User: The target is the phosphocarrier protein HPr: MLEESVTIINKLGLHARAAGKLVETTSRFSCDVTIEKDGRNVDGKSIMAMMMLAAGKGTDITIKTNGEDEEDAIKAIIALINERFGEDE
The starting nanobody is: QVQLVESGGGMVQPGGSLRLSCAASGFDTDDVLYSWVRRAPGKGPEWVSTIIDDGSLISYADSVKGRFTISRDNAKNTLYLQMNSLKPEDTALYYCATFKLIEGVPEQHWGQGTQVTVSS

This is the structural model for those sequences.
Amino acid sequence: MLEESVTIINKLGLHARAAGKLVETTSRFSCDVTIEKDGRNVDGKSIMAMMMLAAGKGTDITIKTNGEDEEDAIKAIIALINERFGEDE
Amino acid sequence: QVQLVESGGGMVQPGGSLRLSCAASGFDTDDVLYSWVRRAPGKGPEWVSTIIDDGSLISYADSVKGRFTISRDNAKNTLYLQMNSLKPEDTALYYCATFKLIEGVPEQHWGQGTQVTVSS
């Protein structure tokens, strides 16, 4: 199991399209993906759970991956977030 | 103003099918998450299915996977739920809902619901 904290840095935060990109990424991996915010743990493969986090710019979240491809998963998720979900700002 | 109007509910026997519709109007359809949520008698709300506005991601609750299909007609701004192989436990008031994040705050809109009853 791997665990890493990251800050949301895109202007719009984890809005619908960003949440969609995140779930598209997490769903490529067979491992469990859990996202923690403010003590709440939610399924990182659930687009509804991702939206309800309401993670705006500047929010710290913790990515947890557990399974065979957990290292590739956490690296991909962190990269996507740090690239601002592909958004110009 | 936002309007969400569900239709297509009714009574059906176990194993039957229904198609729910939700006509949506009065809001910006960009970056919107559309969901079906149901409330069975004596229970709290249960999420059923979600589709993102551009159709790029679709998600289902485990209890309905393989039986229900969510879809959206962009031209008509209408959300659908095709329900096959219906079971008595699918009996519920089914709501159409939209979710959008505006300036870091989730904005939600809900319809009035359409009743689905599955019984012999």
How does it sit?

Reply: All structures and outcomes here are computed predictions, not measurements. Numbering runs sequentially along each chain, not by an antibody scheme.

The binder's Asp30, Asp53 and Asp54 form salt bridges with target Arg17, and its Asp31 sits alongside. Binder Leu33, Thr50, Leu57 and Phe99 cover a hydrophobic helical surface around HPr's Ile47, Met48 and Met51, while Leu101 and Pro106 of CDR3 reach target Ala54.

User: What about aspartate 31 to glutamate, leucine 33 to isoleucine and leucine 57 to isoleucine?

Reply: Asp31, in CDR1, hydrogen-bonds to HPr's His15 and the backbone of Ala16 and Arg17. Leu33 touches target Ile47 and Met51, and Leu57 target Val23 and Ile47. Computed binding goes down. No reliable pose emerges, and no single change can be blamed.

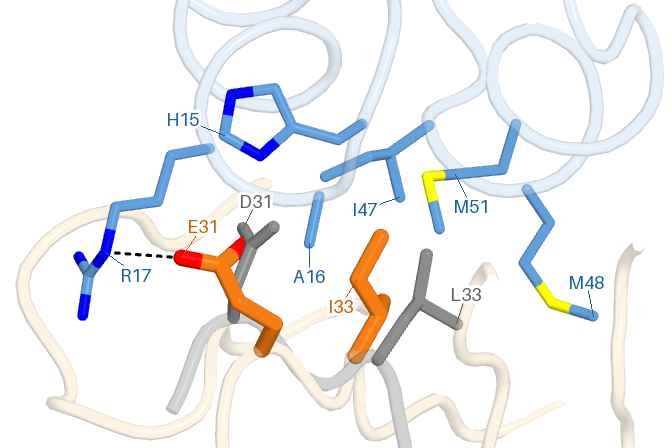
Aspartate 31 to glutamate and leucine 33 to isoleucine near target His15 and Ile47, with old side chains gray, new ones orange and target residues blue. Each close-up shows one of several predicted models, with close polar atoms joined by dashes; some don't hold up in repeat predictions, and the text doesn't count them.

User: Valine 32 to lysine, leucine 57 to glycine and phenylalanine 99 to valine?

Reply: Val32 grazes target Ala16, Leu57 meets target Val23 and Ile47, and Phe99 rests on target Met48. The calculation disfavors this step. Its pose is uncertain, though shrinking two hydrophobic side chains may cost packing.

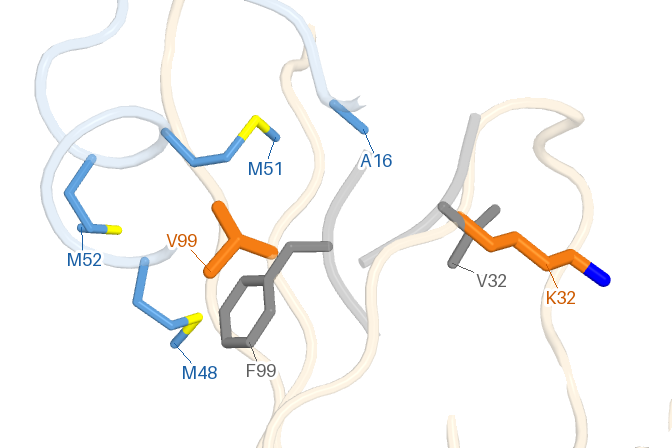
Phenylalanine 99 to valine and valine 32 to lysine, near target Met48 and Ala16.

User: Isoleucine 52 to threonine?

Reply: Ile52, in CDR2, brushes HPr's Ala16, Gly20 and Ile47. The change is predicted to weaken binding, with no dependable structure to show why.

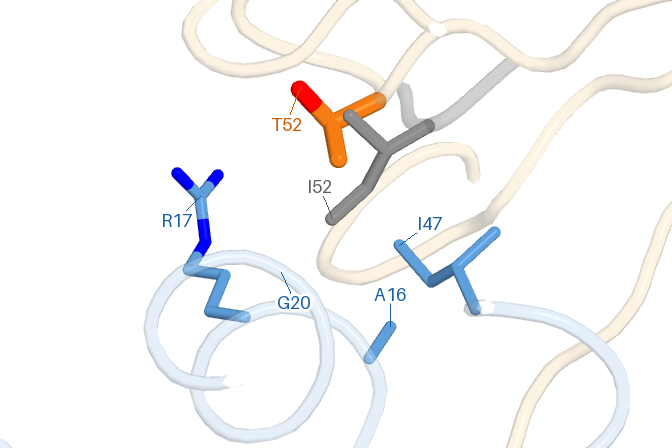
Isoleucine 52 to threonine, near target Ala16, Gly20 and Ile47.

User: Aspartate 31 to arginine?

Reply: Asp31 hydrogen-bonds along HPr's His15 to Arg17. Arginine is inferior by the score. Its placement is unresolved, but a long, positive side chain probably suits the surroundings of target Arg17 poorly.

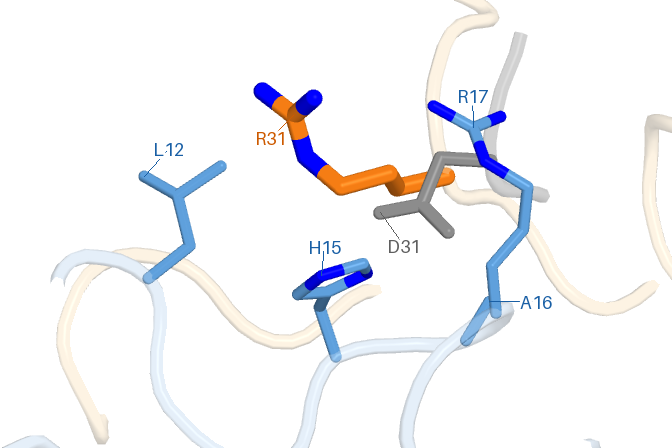
Aspartate 31 to arginine, near target His15 and Arg17.

User: Glutamate 103 to alanine?

Reply: Glu103, in CDR3, has no lasting target contact. Computed binding stays about level, so the change is not kept. Alanine makes none either, which likely explains this, although binder Asp54 now packs against target Arg17.

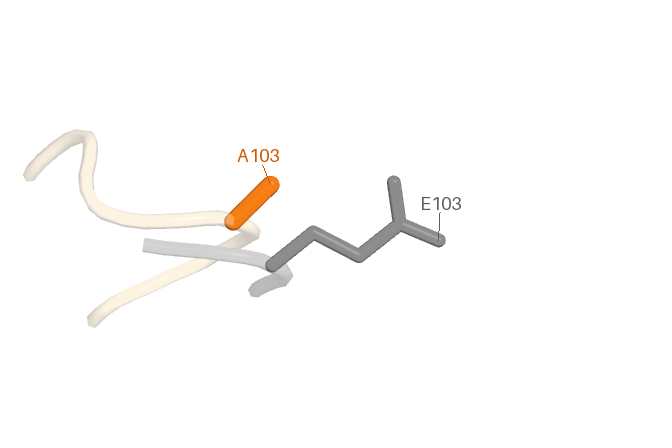
Glutamate 103 to alanine, with no target residue close enough to draw.

User: Leucine 33 to tyrosine?

Reply: Leu33, in CDR1, lies against HPr's Ile47 and Met51. Predicted binding weakens. The pose is unreliable, but the larger, hydroxyl-bearing ring may not fit there.

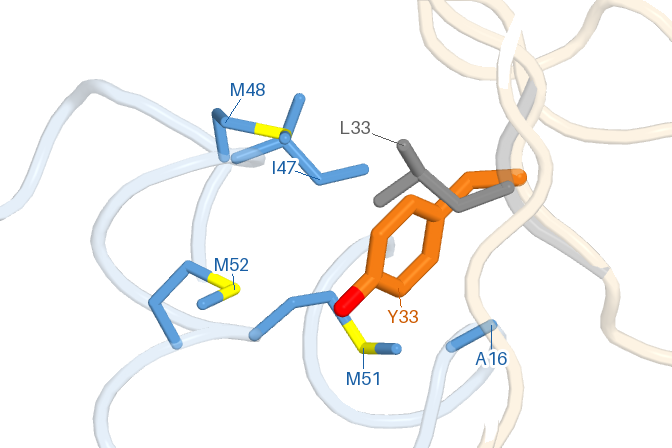
Leucine 33 to tyrosine, laid onto the baseline pose near target Ile47 and Met51.

User: Aspartate 31 to threonine?

Reply: Asp31 engages target His15 and the adjoining backbone. Threonine is disfavored by the calculation. No clear pose results, but a neutral hydroxyl plausibly substitutes poorly for a carboxylate.

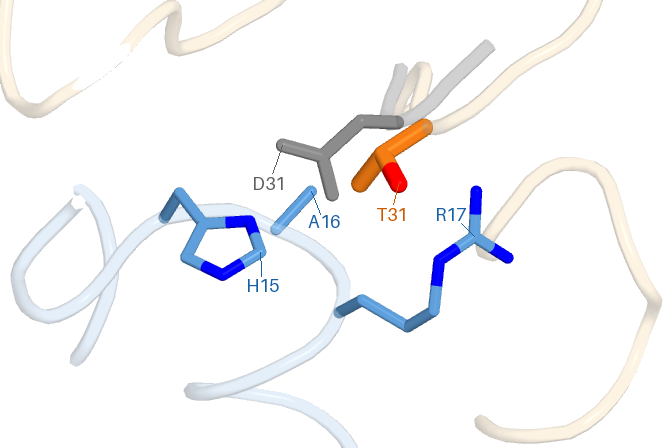
Aspartate 31 to threonine, laid onto the baseline pose near target His15, Ala16 and Arg17.

User: Aspartate 31 to methionine, isoleucine 52 to glycine and proline 106 to valine?

Reply: Asp31 makes those same hydrogen bonds, Ile52 skims target Ala16, Gly20 and Ile47, and Pro106 touches target Ala54. Computed binding goes up, and all three changes enter the baseline.

Met31 leans on target His15 and Arg17 without hydrogen bonds, Gly52 has no steady contact, and Val106 reaches target Met52 as well as Ala54. Leu57 adds target Ala16, and Leu101 target Leu14. Broader packing may outweigh the lost bonds, but the credit cannot be divided.

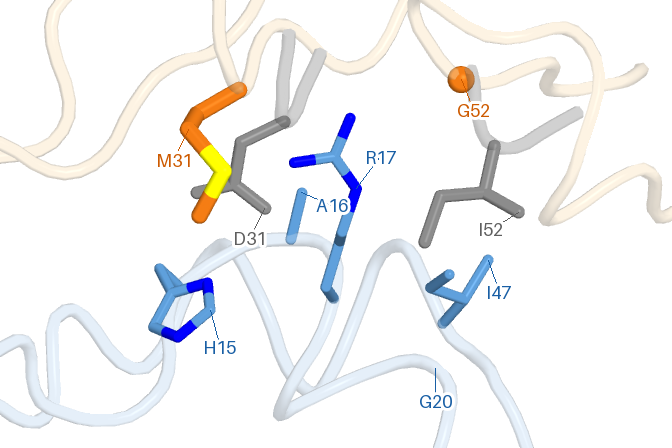
Aspartate 31 to methionine and isoleucine 52 to glycine, near target His15, Arg17 and Ile47.

User: Aspartate 30 to leucine, leucine 57 to tyrosine and phenylalanine 99 to aspartate?

Reply: Asp30 now only grazes target Arg17. Leu57 contacts target Ala16, Arg17 and Ile47, and Phe99 target Met48 and Met52. The step is far inferior by the score and yields no trustworthy pose. Placing a charge against the methionines is one possible cause.

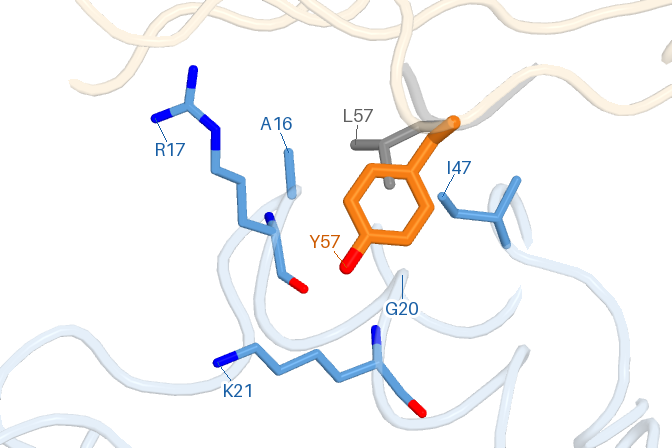
Leucine 57 to tyrosine, laid onto the baseline pose near target Arg17, Gly20 and Ile47.

User: Methionine 31 to aspartate?

Reply: Met31 rests against HPr's His15 and Arg17. This reversal is predicted to strengthen binding greatly, giving a new baseline that retains Gly52 and Val106.

Asp31 regains its hydrogen bonds and forms a salt bridge with target Arg17, while binder Asp53 and Asp54 lose theirs. Leu33 adds target Ala16 and Met51. Backbone NH groups at the start of a helix welcome a carboxylate, which probably explains the preference.

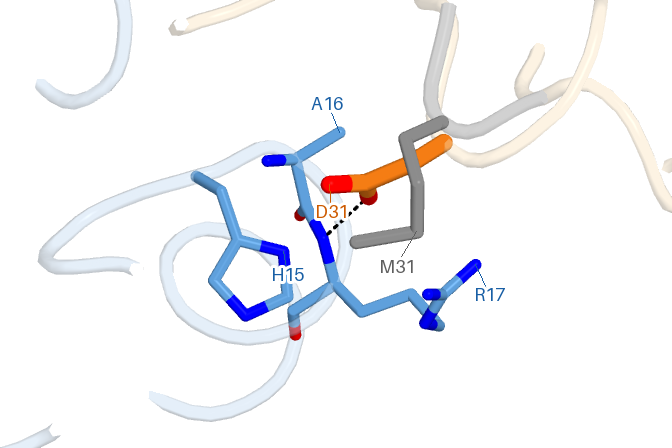
Methionine 31 to aspartate, near target His15, Ala16 and Arg17.

User: Leucine 33 to isoleucine, alone?

Reply: Leu33 touches HPr's Ala16, Ile47 and Met51. Computed binding is essentially unchanged, and leucine stays. Isoleucine meets the same residues, suggesting that either shape fills the space.

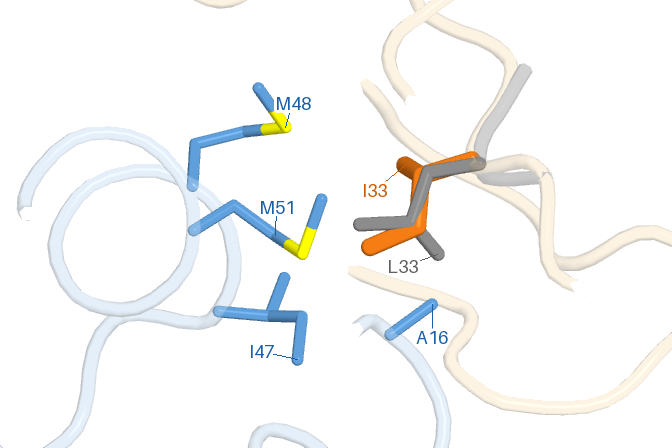
Leucine 33 to isoleucine, near target Ala16, Ile47 and Met51.

User: Leucine 57 to glutamine?

Reply: Leu57, in CDR2, now sits on target Gly20 and Ile47. The calculation disfavors glutamine. It keeps both contacts, so the likely cost is a polar amide against a nonpolar surface.

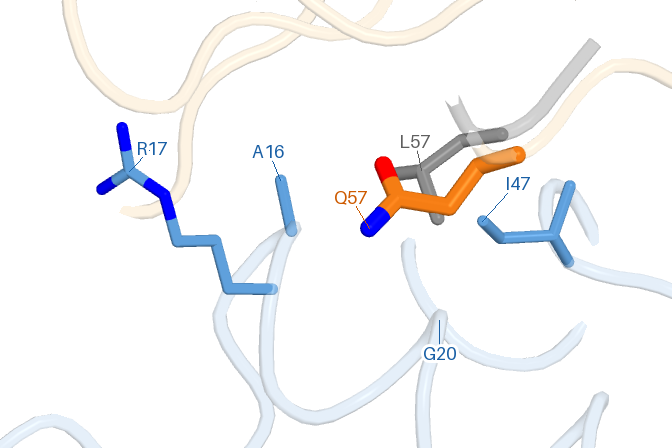
Leucine 57 to glutamine, near target Gly20 and Ile47.

User: Serine 35 to isoleucine, leucine 101 to histidine and glycine 104 to methionine?

Reply: Ser35 brushes target Met48, Leu101 lies on target Leu14, His15 and Ala54, and Gly104 skims target Ala54 and Gly56. Computed binding goes down sharply.

Ile35 packs against target Met48, Met104 against target Gly56, and His101 hydrogen-bonds to the backbone of target Leu14 and His15. Those gains don't explain the drop. It may reflect losses elsewhere, including Asp31's bond to target Ala16 and Leu57's contact with target Ile47.

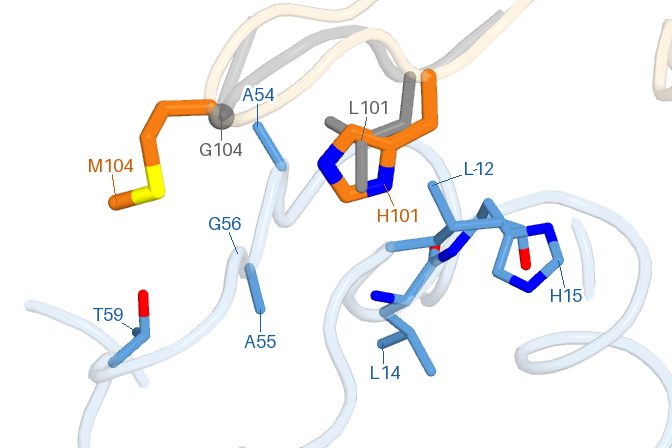
Leucine 101 to histidine and glycine 104 to methionine, near target Leu14, His15 and Gly56.

User: Aspartate 53 to tyrosine, phenylalanine 99 to lysine and leucine 101 to tryptophan?

Reply: Asp53 currently lacks a stable contact. Phe99 covers target Met48 and Met52, and Leu101 target Leu14, His15 and Ala54. The step is predicted to weaken binding severely. With no settled pose, lysine's charge and tryptophan's bulk are only suspects.

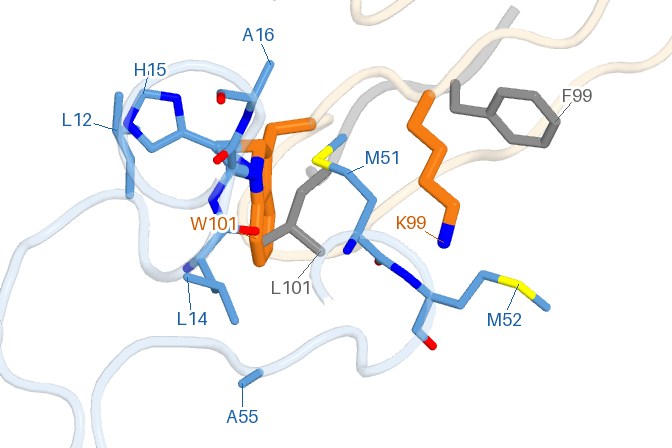
Leucine 101 to tryptophan and phenylalanine 99 to lysine, near target His15, Met51 and Met52.

User: Aspartate 31 to isoleucine?

Reply: Asp31 has its hydrogen bonds plus the salt bridge to target Arg17. The calculation strongly disfavors isoleucine. It touches only target His15, and losing the polar network is the probable reason.

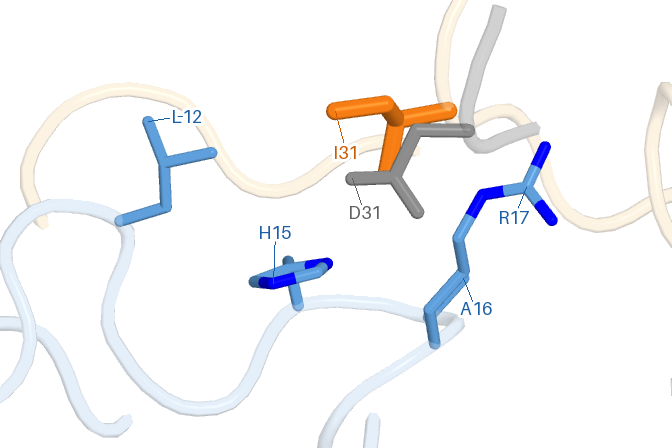
Aspartate 31 to isoleucine, near target His15, Ala16 and Arg17.

User: Leucine 57 to phenylalanine?

Reply: Leu57 contacts HPr's Gly20 and Ile47. Phenylalanine is superior by the score and joins the baseline. It keeps both contacts and extends to target Val23 and Glu24, so the ring likely covers the helix more fully. Binder Trp47 and Thr50 also gain contact with target Ile47, and binder Asp53 recovers its salt bridge.

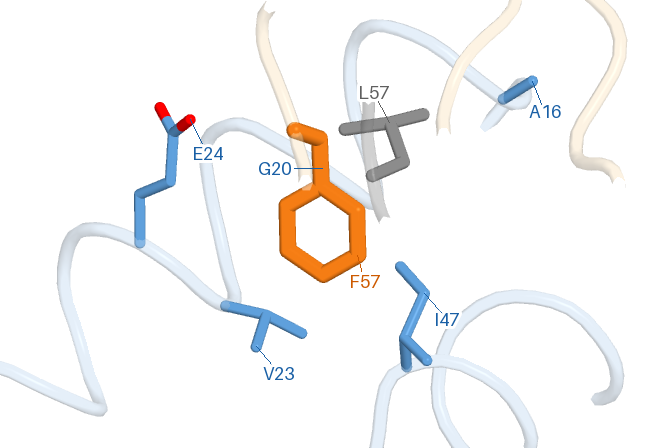
Leucine 57 to phenylalanine, near target Gly20, Val23, Glu24 and Ile47.

User: Aspartate 31 to serine?

Reply: Asp31 bonds to HPr's His15 and the backbone of Ala16 and Arg17. Computed binding falls steeply. Serine hydrogen-bonds to target His15 and Arg17 but lacks the backbone bonds and the charge, suggesting that polarity alone is insufficient.

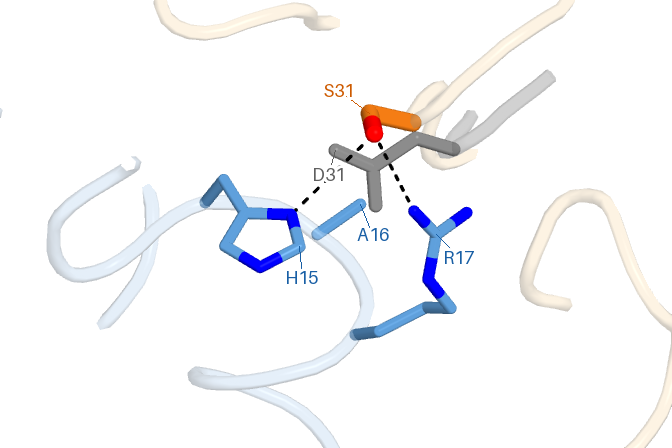
Aspartate 31 to serine, near target His15, Ala16 and Arg17.

User: Which design ranks highest overall?

Reply: The one carrying Gly52, Phe57 and Val106, predicted to bind far more strongly than the start: QVQLVESGGGMVQPGGSLRLSCAASGFDTDDVLYSWVRRAPGKGPEWVSTIGDDGSFISYADSVKGRFTISRDNAKNTLYLQMNSLKPEDTALYYCATFKLIEGVVEQHWGQGTQVTVSS

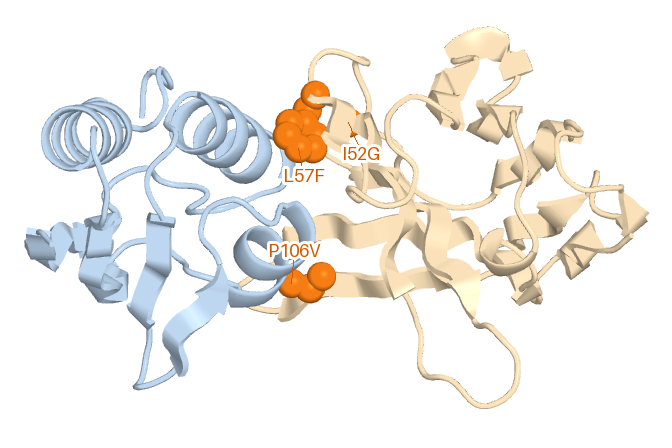
The whole final complex, with HPr pale blue, the binder pale orange and side chains that differ from the start as orange spheres.

User: What does this target want from a binder?

Reply: Most clearly, the predictions favor aspartate at binder position 31, facing HPr's His15 and the backbone of Ala16 and Arg17. Arginine, threonine, methionine, isoleucine and serine are each inferior there.

Around target Ile47 they favor hydrophobic side chains: leucine or isoleucine at binder position 33 rather than tyrosine, and phenylalanine over leucine over glutamine at 57. Gly52 and Val106 are favored together, though their separate effects are unknown.

The top design also keeps acidic residues around target Arg17, Phe99 on the target's methionines and Leu101 against target His15 and Ala54. The predictions caution against small or charged residues at 99 and aromatic ones at 101, but that evidence comes only from combined changes.